Biochemist: The target is a lipocalin/cytosolic fatty-acid-binding domain protein from Pristionchus.

Target sequence: MNKKMSRTNSIETELLGEWNLLSSENFDKFLEKLGVETVHRQISILQSTTLTIALENKVWTIFTEGAFAIHKTIFEIGKEVEERTSDGRLVTSRWTIEKDRKLRWHEKNQTTGVEMYCELYVKNDQLIHKMKCSGVKAKRIYAKSRICALRRLSSVF

Starting binder sequence: NNEEDEYEKQQITAKYDQAYKFLQKFQKEYEESKGDEKRRKELEILIKYAKRKLKYLEERYAELN

Structural biologist: All structures and binding effects here are computed by a model, not measured.

Biochemist: What does Glu8→Ile do in the binder's first helix?

Structural biologist: It is predicted to be harmful. Glu8 has no steady contact with the target, and the isoleucine variant cannot be placed confidently, so the contacts offer no explanation. The starting design remains the running best.

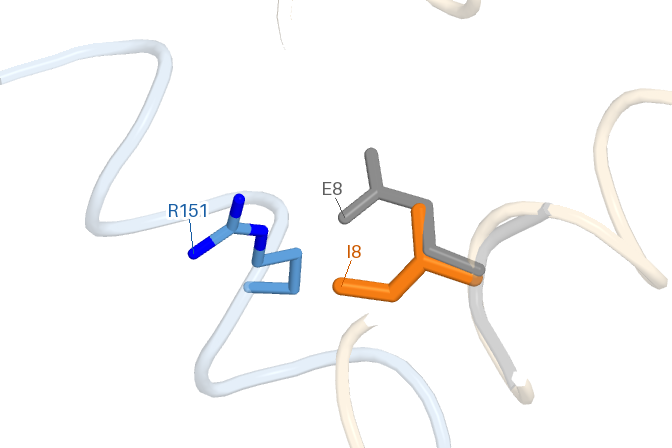
Binder Glu8→Ile, overlaid on the earlier pose near target Arg151, with the old side chain gray, the new one orange and the target blue. The close-ups each come from a single predicted structure, whose polar contacts are dashed; the text follows the consensus of the predictions, so the two can differ.

Biochemist: And Lys53→Arg, in the second helix?

Structural biologist: That comes out behind in the prediction. Lys53 forms a salt bridge with target Glu65, hydrogen-bonds to the backbone of Gly66 and Ala67, and rests against Phe68 and Ile70. Arginine keeps the charge but yields no reliable pose. Its flat, branched tip may fit this spot differently.

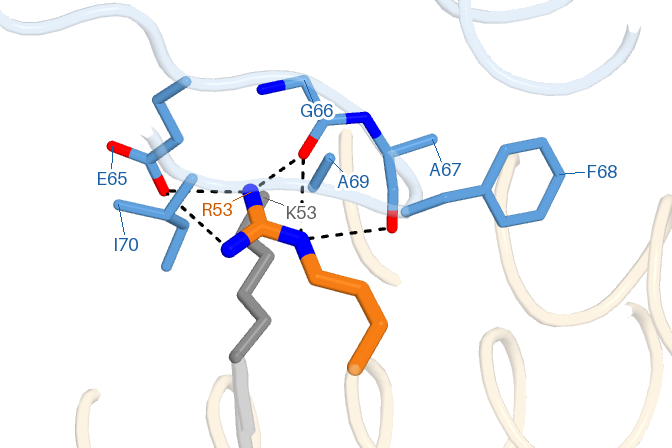
Binder Lys53→Arg beside target residues Glu65 through Ile70.

Biochemist: What about Leu64→Phe, near the binder's C-terminus?

Structural biologist: It is predicted to be harmless, but no improvement. Neither side chain engages the target consistently, so leucine stays.

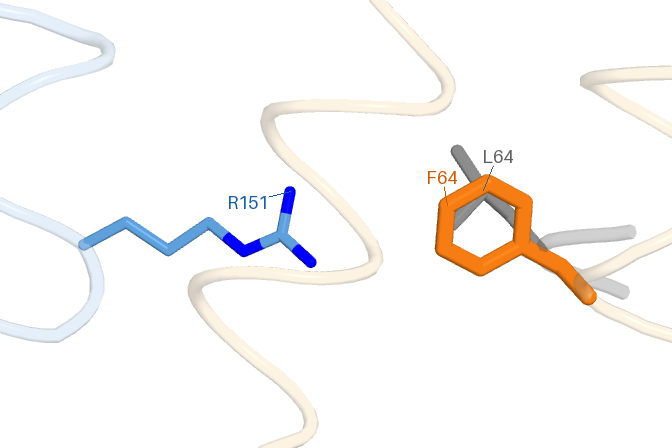
Binder Leu64→Phe near target Arg151.

Biochemist: How does Tyr49→His fare?

Structural biologist: The predicted effect is positive, making this the running best. Tyr49, in the second helix, lies against target His40, Ile43 and Ala69 and hydrogen-bonds to the backbone of Ser86. Histidine keeps only Ile43 and Ala69. Lost contacts hardly explain a gain, though the smaller ring may settle more easily.

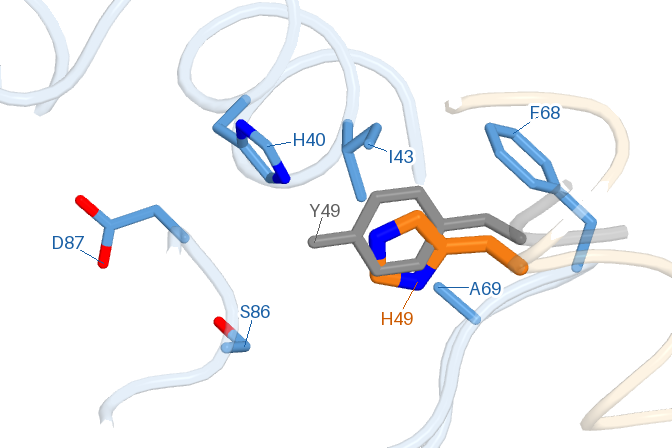
Binder Tyr49→His with target His40, Ile43, Phe68, Ala69, Ser86 and Asp87.

Biochemist: What happens with Ala19→Arg in the first helix?

Structural biologist: It is predicted to be very harmful. Ala19 only grazes target Ala67, and with arginine the model finds no convincing arrangement. A long, charged side chain may have no room beside that part of the target.

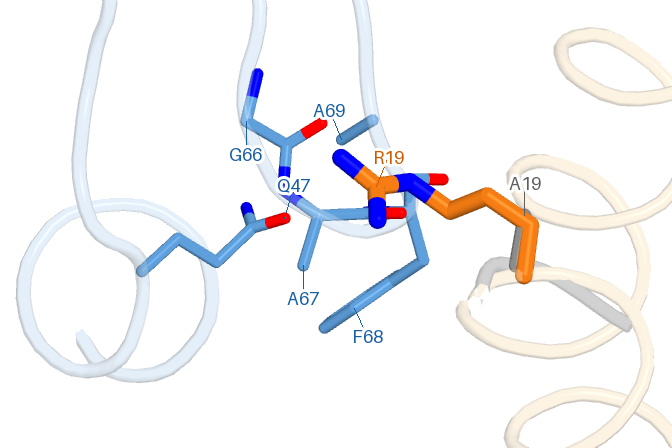
Binder Ala19→Arg, overlaid on the earlier pose, with target Gln47 and Gly66 through Ala69.

Biochemist: And the opposite charge, Ala19→Glu?

Structural biologist: It also falls far behind in the prediction, again without a trustworthy pose. Since both charges do badly, I infer that the trouble is added bulk or burying a charge of either sign. Ala19 stays.

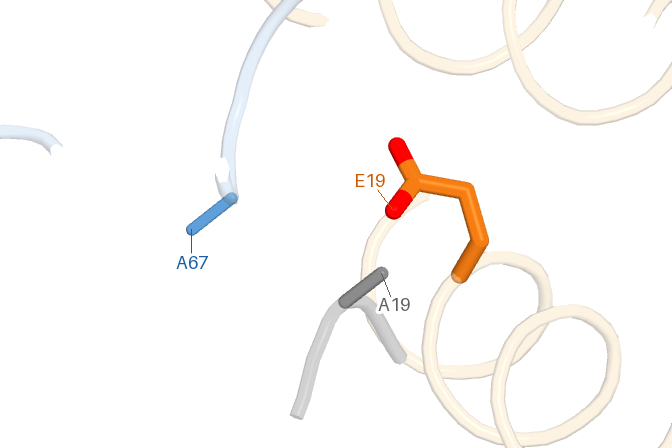
Binder Ala19→Glu near target Ala67.

Biochemist: What do Ile45→Lys and Lys53→Tyr do together?

Structural biologist: The pair comes out ahead in the prediction and becomes the running best. Ile45 touches target Val39 and His40, whereas lysine keeps just Val39. Tyr53 replaces the salt bridge to target Glu65 with hydrogen bonds to Glu65 and Gln47, and leans on Phe68.

The binder also shifts. Its Phe22 and Phe26 reach the target's Leu46, and its Lys15 hydrogen-bonds to Thr50, while its Gln18 and Phe22 leave Ala67. The new hydrophobic packing may help, but neither substitution can be credited alone.

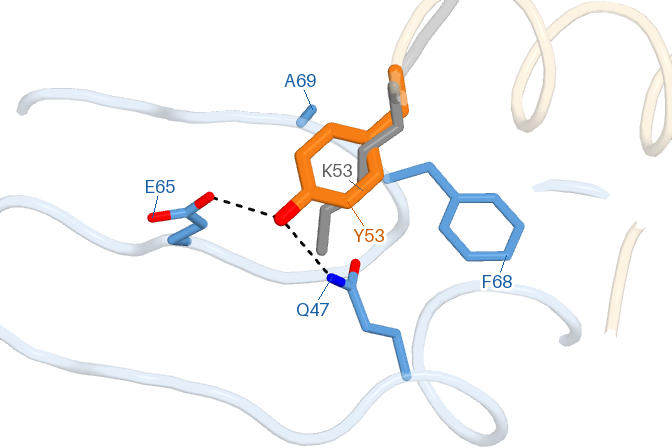
Binder Lys53→Tyr, with the old binder overlaid on the new pose, beside target Gln47, Glu65, Phe68 and Ala69.

Biochemist: What does removing that side chain with Tyr53→Gly do?

Structural biologist: The predicted effect is neutral. Glycine loses the hydrogen bonds and merely brushes target Ala67 and Phe68. Meanwhile binder Lys15 gains Gly66 and Ala67, and binder Gln18 bonds to the backbone of target Leu46. The ring seems dispensable, perhaps because neighbours compensate, but the running best keeps Tyr53.

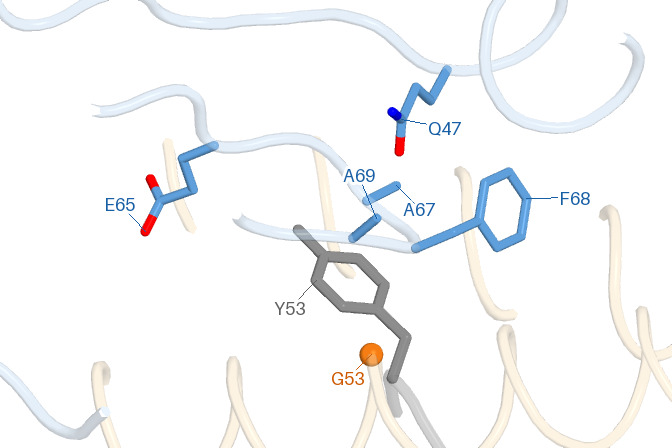
Binder Tyr53→Gly with target Gln47, Glu65, Ala67, Phe68 and Ala69.

Biochemist: And Arg39→Gln, in the second helix?

Structural biologist: It is predicted to be harmful. Arg39 hydrogen-bonds to target Gln42, while the shorter glutamine finds no lasting partner. The pose moves, taking binder Phe22 and Phe26 off target Leu46 and bringing binder Glu42 near the like-charged Glu37. Arginine's reach may help hold this end in place.

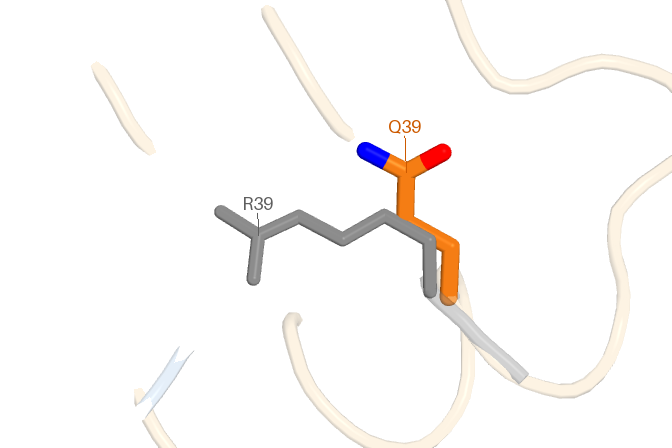
Binder Arg39→Gln, with the old binder overlaid on the new pose and no target residue near enough to draw.

Biochemist: What about reversing a charge with Arg60→Glu?

Structural biologist: The predicted effect is strongly negative. Arg60, late in the second helix, pairs with target Glu65 despite sitting near the positive Arg152. Glutamate engages neither and would presumably be repelled by Glu65. The salt bridge from binder Glu4 to target Arg151 also goes, as does the hydrogen bond from binder Lys15 to Thr50.

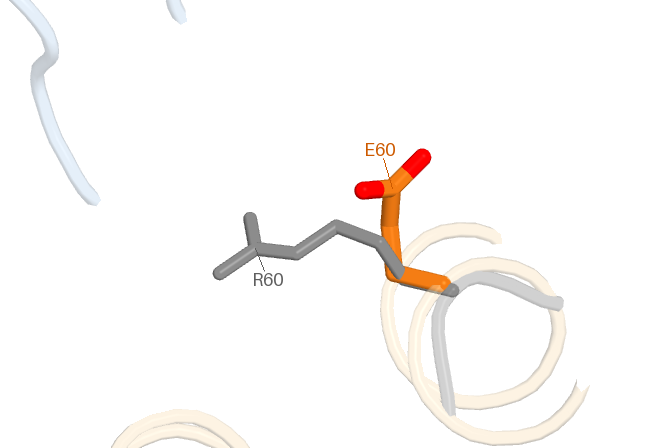
Binder Arg60→Glu, with the old binder overlaid on the new pose and no target residue within drawing range.

Biochemist: How do Tyr7→Trp and Leu46→His fare together?

Structural biologist: They come out far behind in the prediction. In the first helix, tryptophan keeps Tyr7's contact with target Ile147 but loses its hydrogen bond to Ser145. In the second, binder Leu46 nestles against target Val39, Gln42 and Ile43. Histidine keeps Val39 and Ile43, adds His40 and Phe68, and bonds to Glu37 as the pose shifts. A polar ring may suit this greasy patch poorly, but either substitution could be responsible.

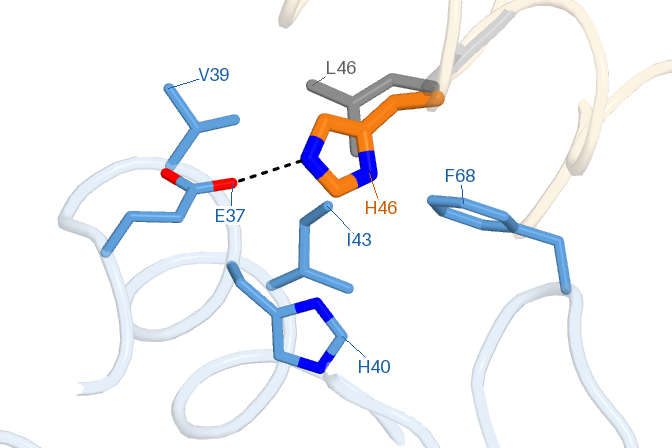
Binder Leu46→His, with the old binder overlaid on the new pose, among target Glu37, Val39, His40, Ile43 and Phe68.

Biochemist: And Leu46→Phe on its own?

Structural biologist: It is predicted to be harmless, with no gain. Phenylalanine covers target Val39, His40, Ile43 and Phe68. The binder repositions, its Glu4 gaining contacts with Leu150 and Arg151 while its Lys15 loses Thr50 and Glu65. The patch apparently accepts a larger nonpolar group, but leucine stays.

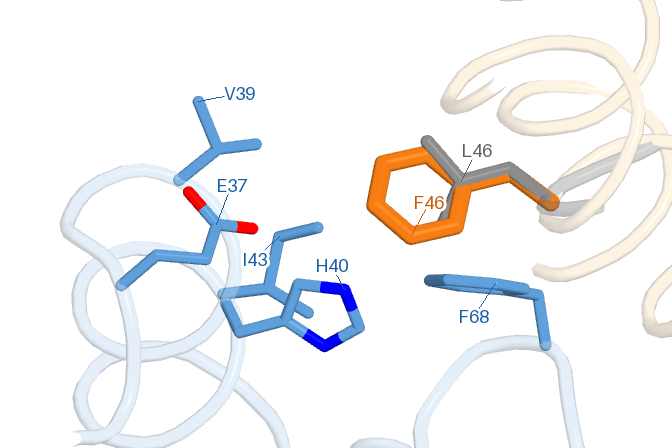
Binder Leu46→Phe, with the old binder overlaid on the new pose, among target Glu37, Val39, His40, Ile43 and Phe68.

Biochemist: What does Gln18→Phe do in the first helix?

Structural biologist: The predicted effect is negative. Gln18 only skims target Leu46, Gln47 and Ser48, whereas phenylalanine presses against Leu46, Gln47 and Phe68. However, binder Lys15 loses its bond to Thr50 and binder His49 loses Phe68. The ring may win its contacts at its neighbours' expense.

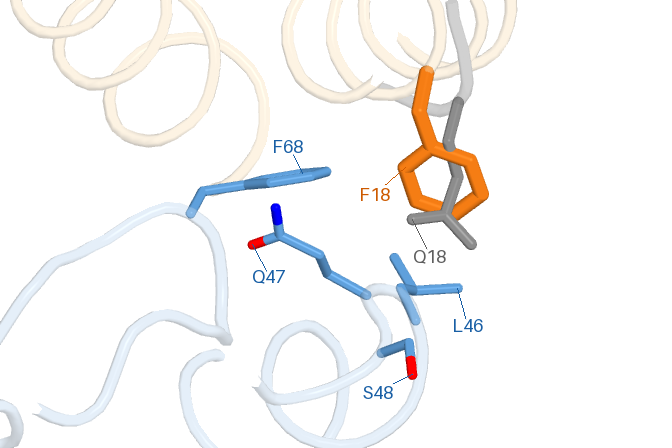
Binder Gln18→Phe with target Leu46, Gln47, Ser48 and Phe68.

Biochemist: And Ala50→Lys, in the second helix?

Structural biologist: It is predicted to be very harmful. Ala50 sits against target Phe68. Lysine instead hydrogen-bonds to Gln47, the pose shifts, and binder Phe22 and Phe26 both lose Phe68. A small side chain here probably lets the two helices close around that ring.

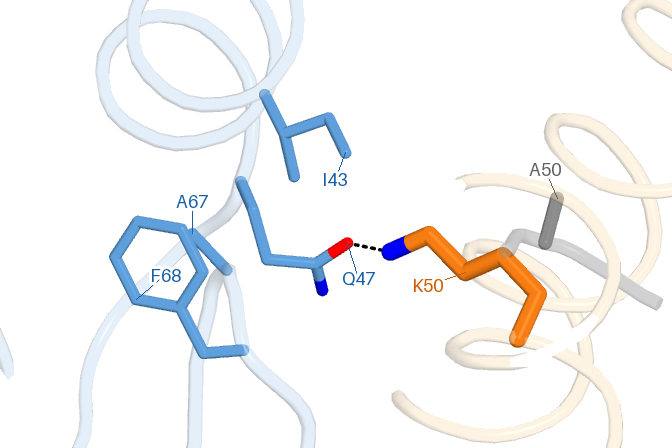
Binder Ala50→Lys with target Ile43, Gln47, Ala67 and Phe68.

Biochemist: What about Phe22→Trp?

Structural biologist: It lands far behind in the prediction. Tryptophan keeps Phe22's contacts with target Leu46 and Phe68 and adds Gln47. But binder Tyr53 loses Gln47, and binder Lys15 no longer rests on Glu65. Since Tyr53 seems dispensable, I suspect broader crowding by the larger ring.

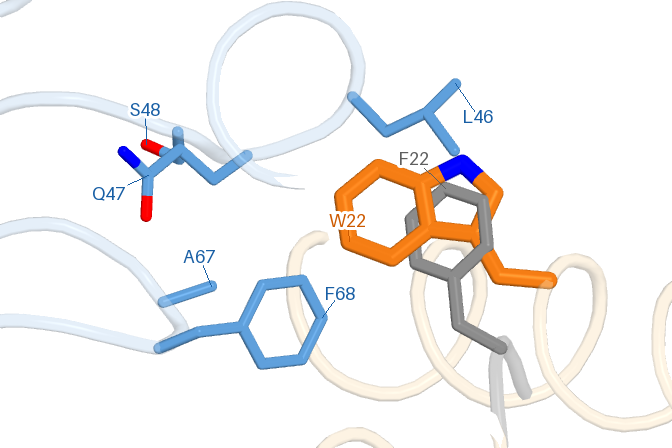
Binder Phe22→Trp with target Leu46, Gln47, Ser48, Ala67 and Phe68.

Biochemist: How does Gln11→His fare in the first helix?

Structural biologist: It is predicted to be helpful and becomes the running best. Gln11 has no stable partner, whereas histidine lies against target Thr50, Glu65 and Arg152 and hydrogen-bonds to Glu65. A compact polar ring plausibly suits this mixed-charge surface. Binder Lys15 and Glu4 give up their salt bridges, but binder Glu3 gains one with target Arg146 and also touches Ile147.

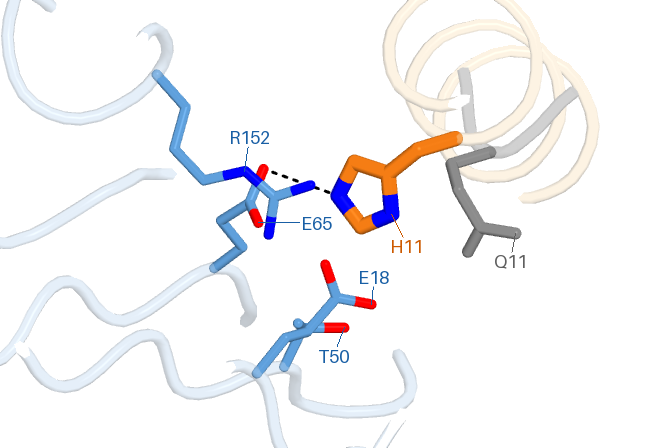
Binder Gln11→His with target Glu18, Thr50, Glu65 and Arg152.

Biochemist: What do Tyr7→Phe and Arg52→Met do together?

Structural biologist: Their predicted effect is strongly negative. Phenylalanine still touches target Glu18 and Ile147 but lacks the hydroxyl with which Tyr7 now bonds to Glu18. Arg52, in the second helix, lies against target Phe157, a contact methionine does not keep. Binder Tyr56 also loses its bond to Ser155. Either the hydroxyl or arginine's pairing with an aromatic ring could matter; this variant cannot separate them.

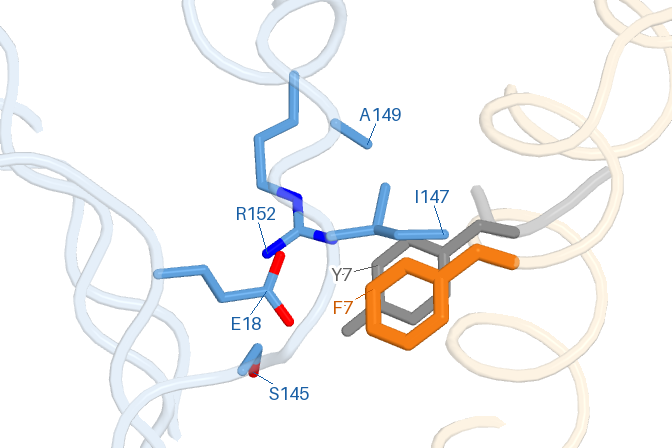
Binder Tyr7→Phe with target Glu18, Ser145, Ile147, Ala149 and Arg152.

Biochemist: And Glu3→Asp with Phe22→Glu?

Structural biologist: That pair is predicted to be very harmful. The shorter aspartate loses Glu3's salt bridge with target Arg146 and its contact with Ile147. Glutamate at binder position 22 keeps target Phe68 but loses Leu46, and puts a charge against a nonpolar surface. Both changes are plausible causes, and neither is isolated.

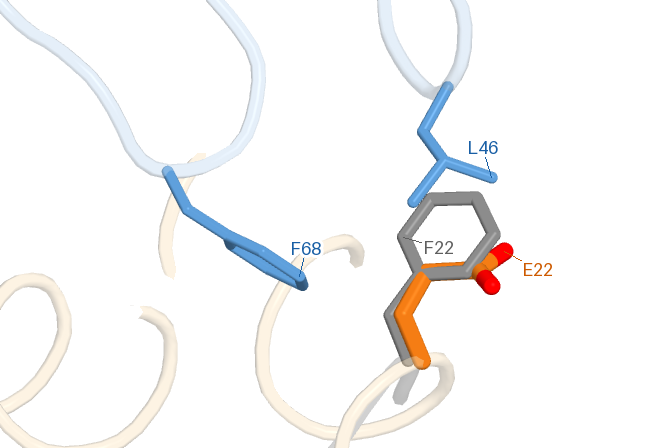
Binder Phe22→Glu with target Leu46 and Phe68.

Biochemist: Which design is best overall?

Structural biologist: The one carrying Gln11→His, Ile45→Lys, Tyr49→His and Lys53→Tyr. It comes out far ahead of the start in the prediction, with a confidently modelled interface.

Final binder sequence: NNEEDEYEKQHITAKYDQAYKFLQKFQKEYEESKGDEKRRKELEKLIKHAKRYLKYLEERYAELN

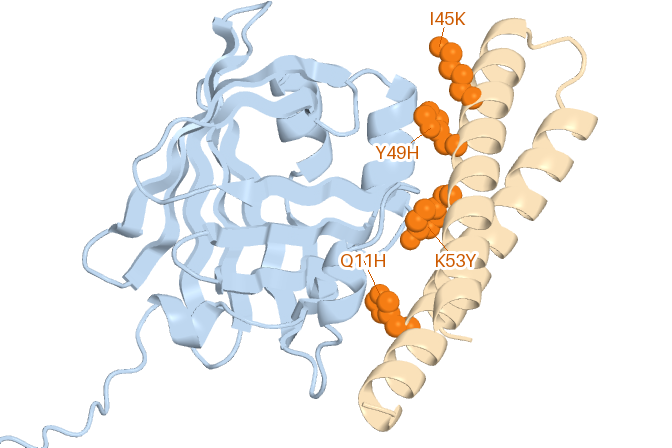
The whole final complex, with the target pale blue, the binder pale orange and side chains that differ from the start as orange spheres.

Biochemist: What does this target want from a binder?

Structural biologist: The predictions favor a snug, largely nonpolar cradle for target Phe68 and Leu46. Binder Phe22 and Phe26 touch both, while the small Ala19 and Ala50 sit against Phe68 along with His49. Binder position 46 takes leucine or phenylalanine against target Val39 and Ile43. Position 53 accepts tyrosine or glycine.

Around that core, they favor well-placed polar groups: binder His11 and a positive Arg60 at target Glu65, and the long Arg39 at Gln42. Binder Lys15 at Thr50, Tyr7 at Glu18, Glu3 at Arg146, and Arg52 and Tyr56 at Phe157 extend the modelled interface, though their individual worth is unresolved.

They disfavor long or charged side chains at binder positions 19 and 50, tryptophan at 22, phenylalanine at 18, isoleucine at 8 and a negative charge at 60. Added contacts tend not to improve predicted binding when they displace those the neighbours already make.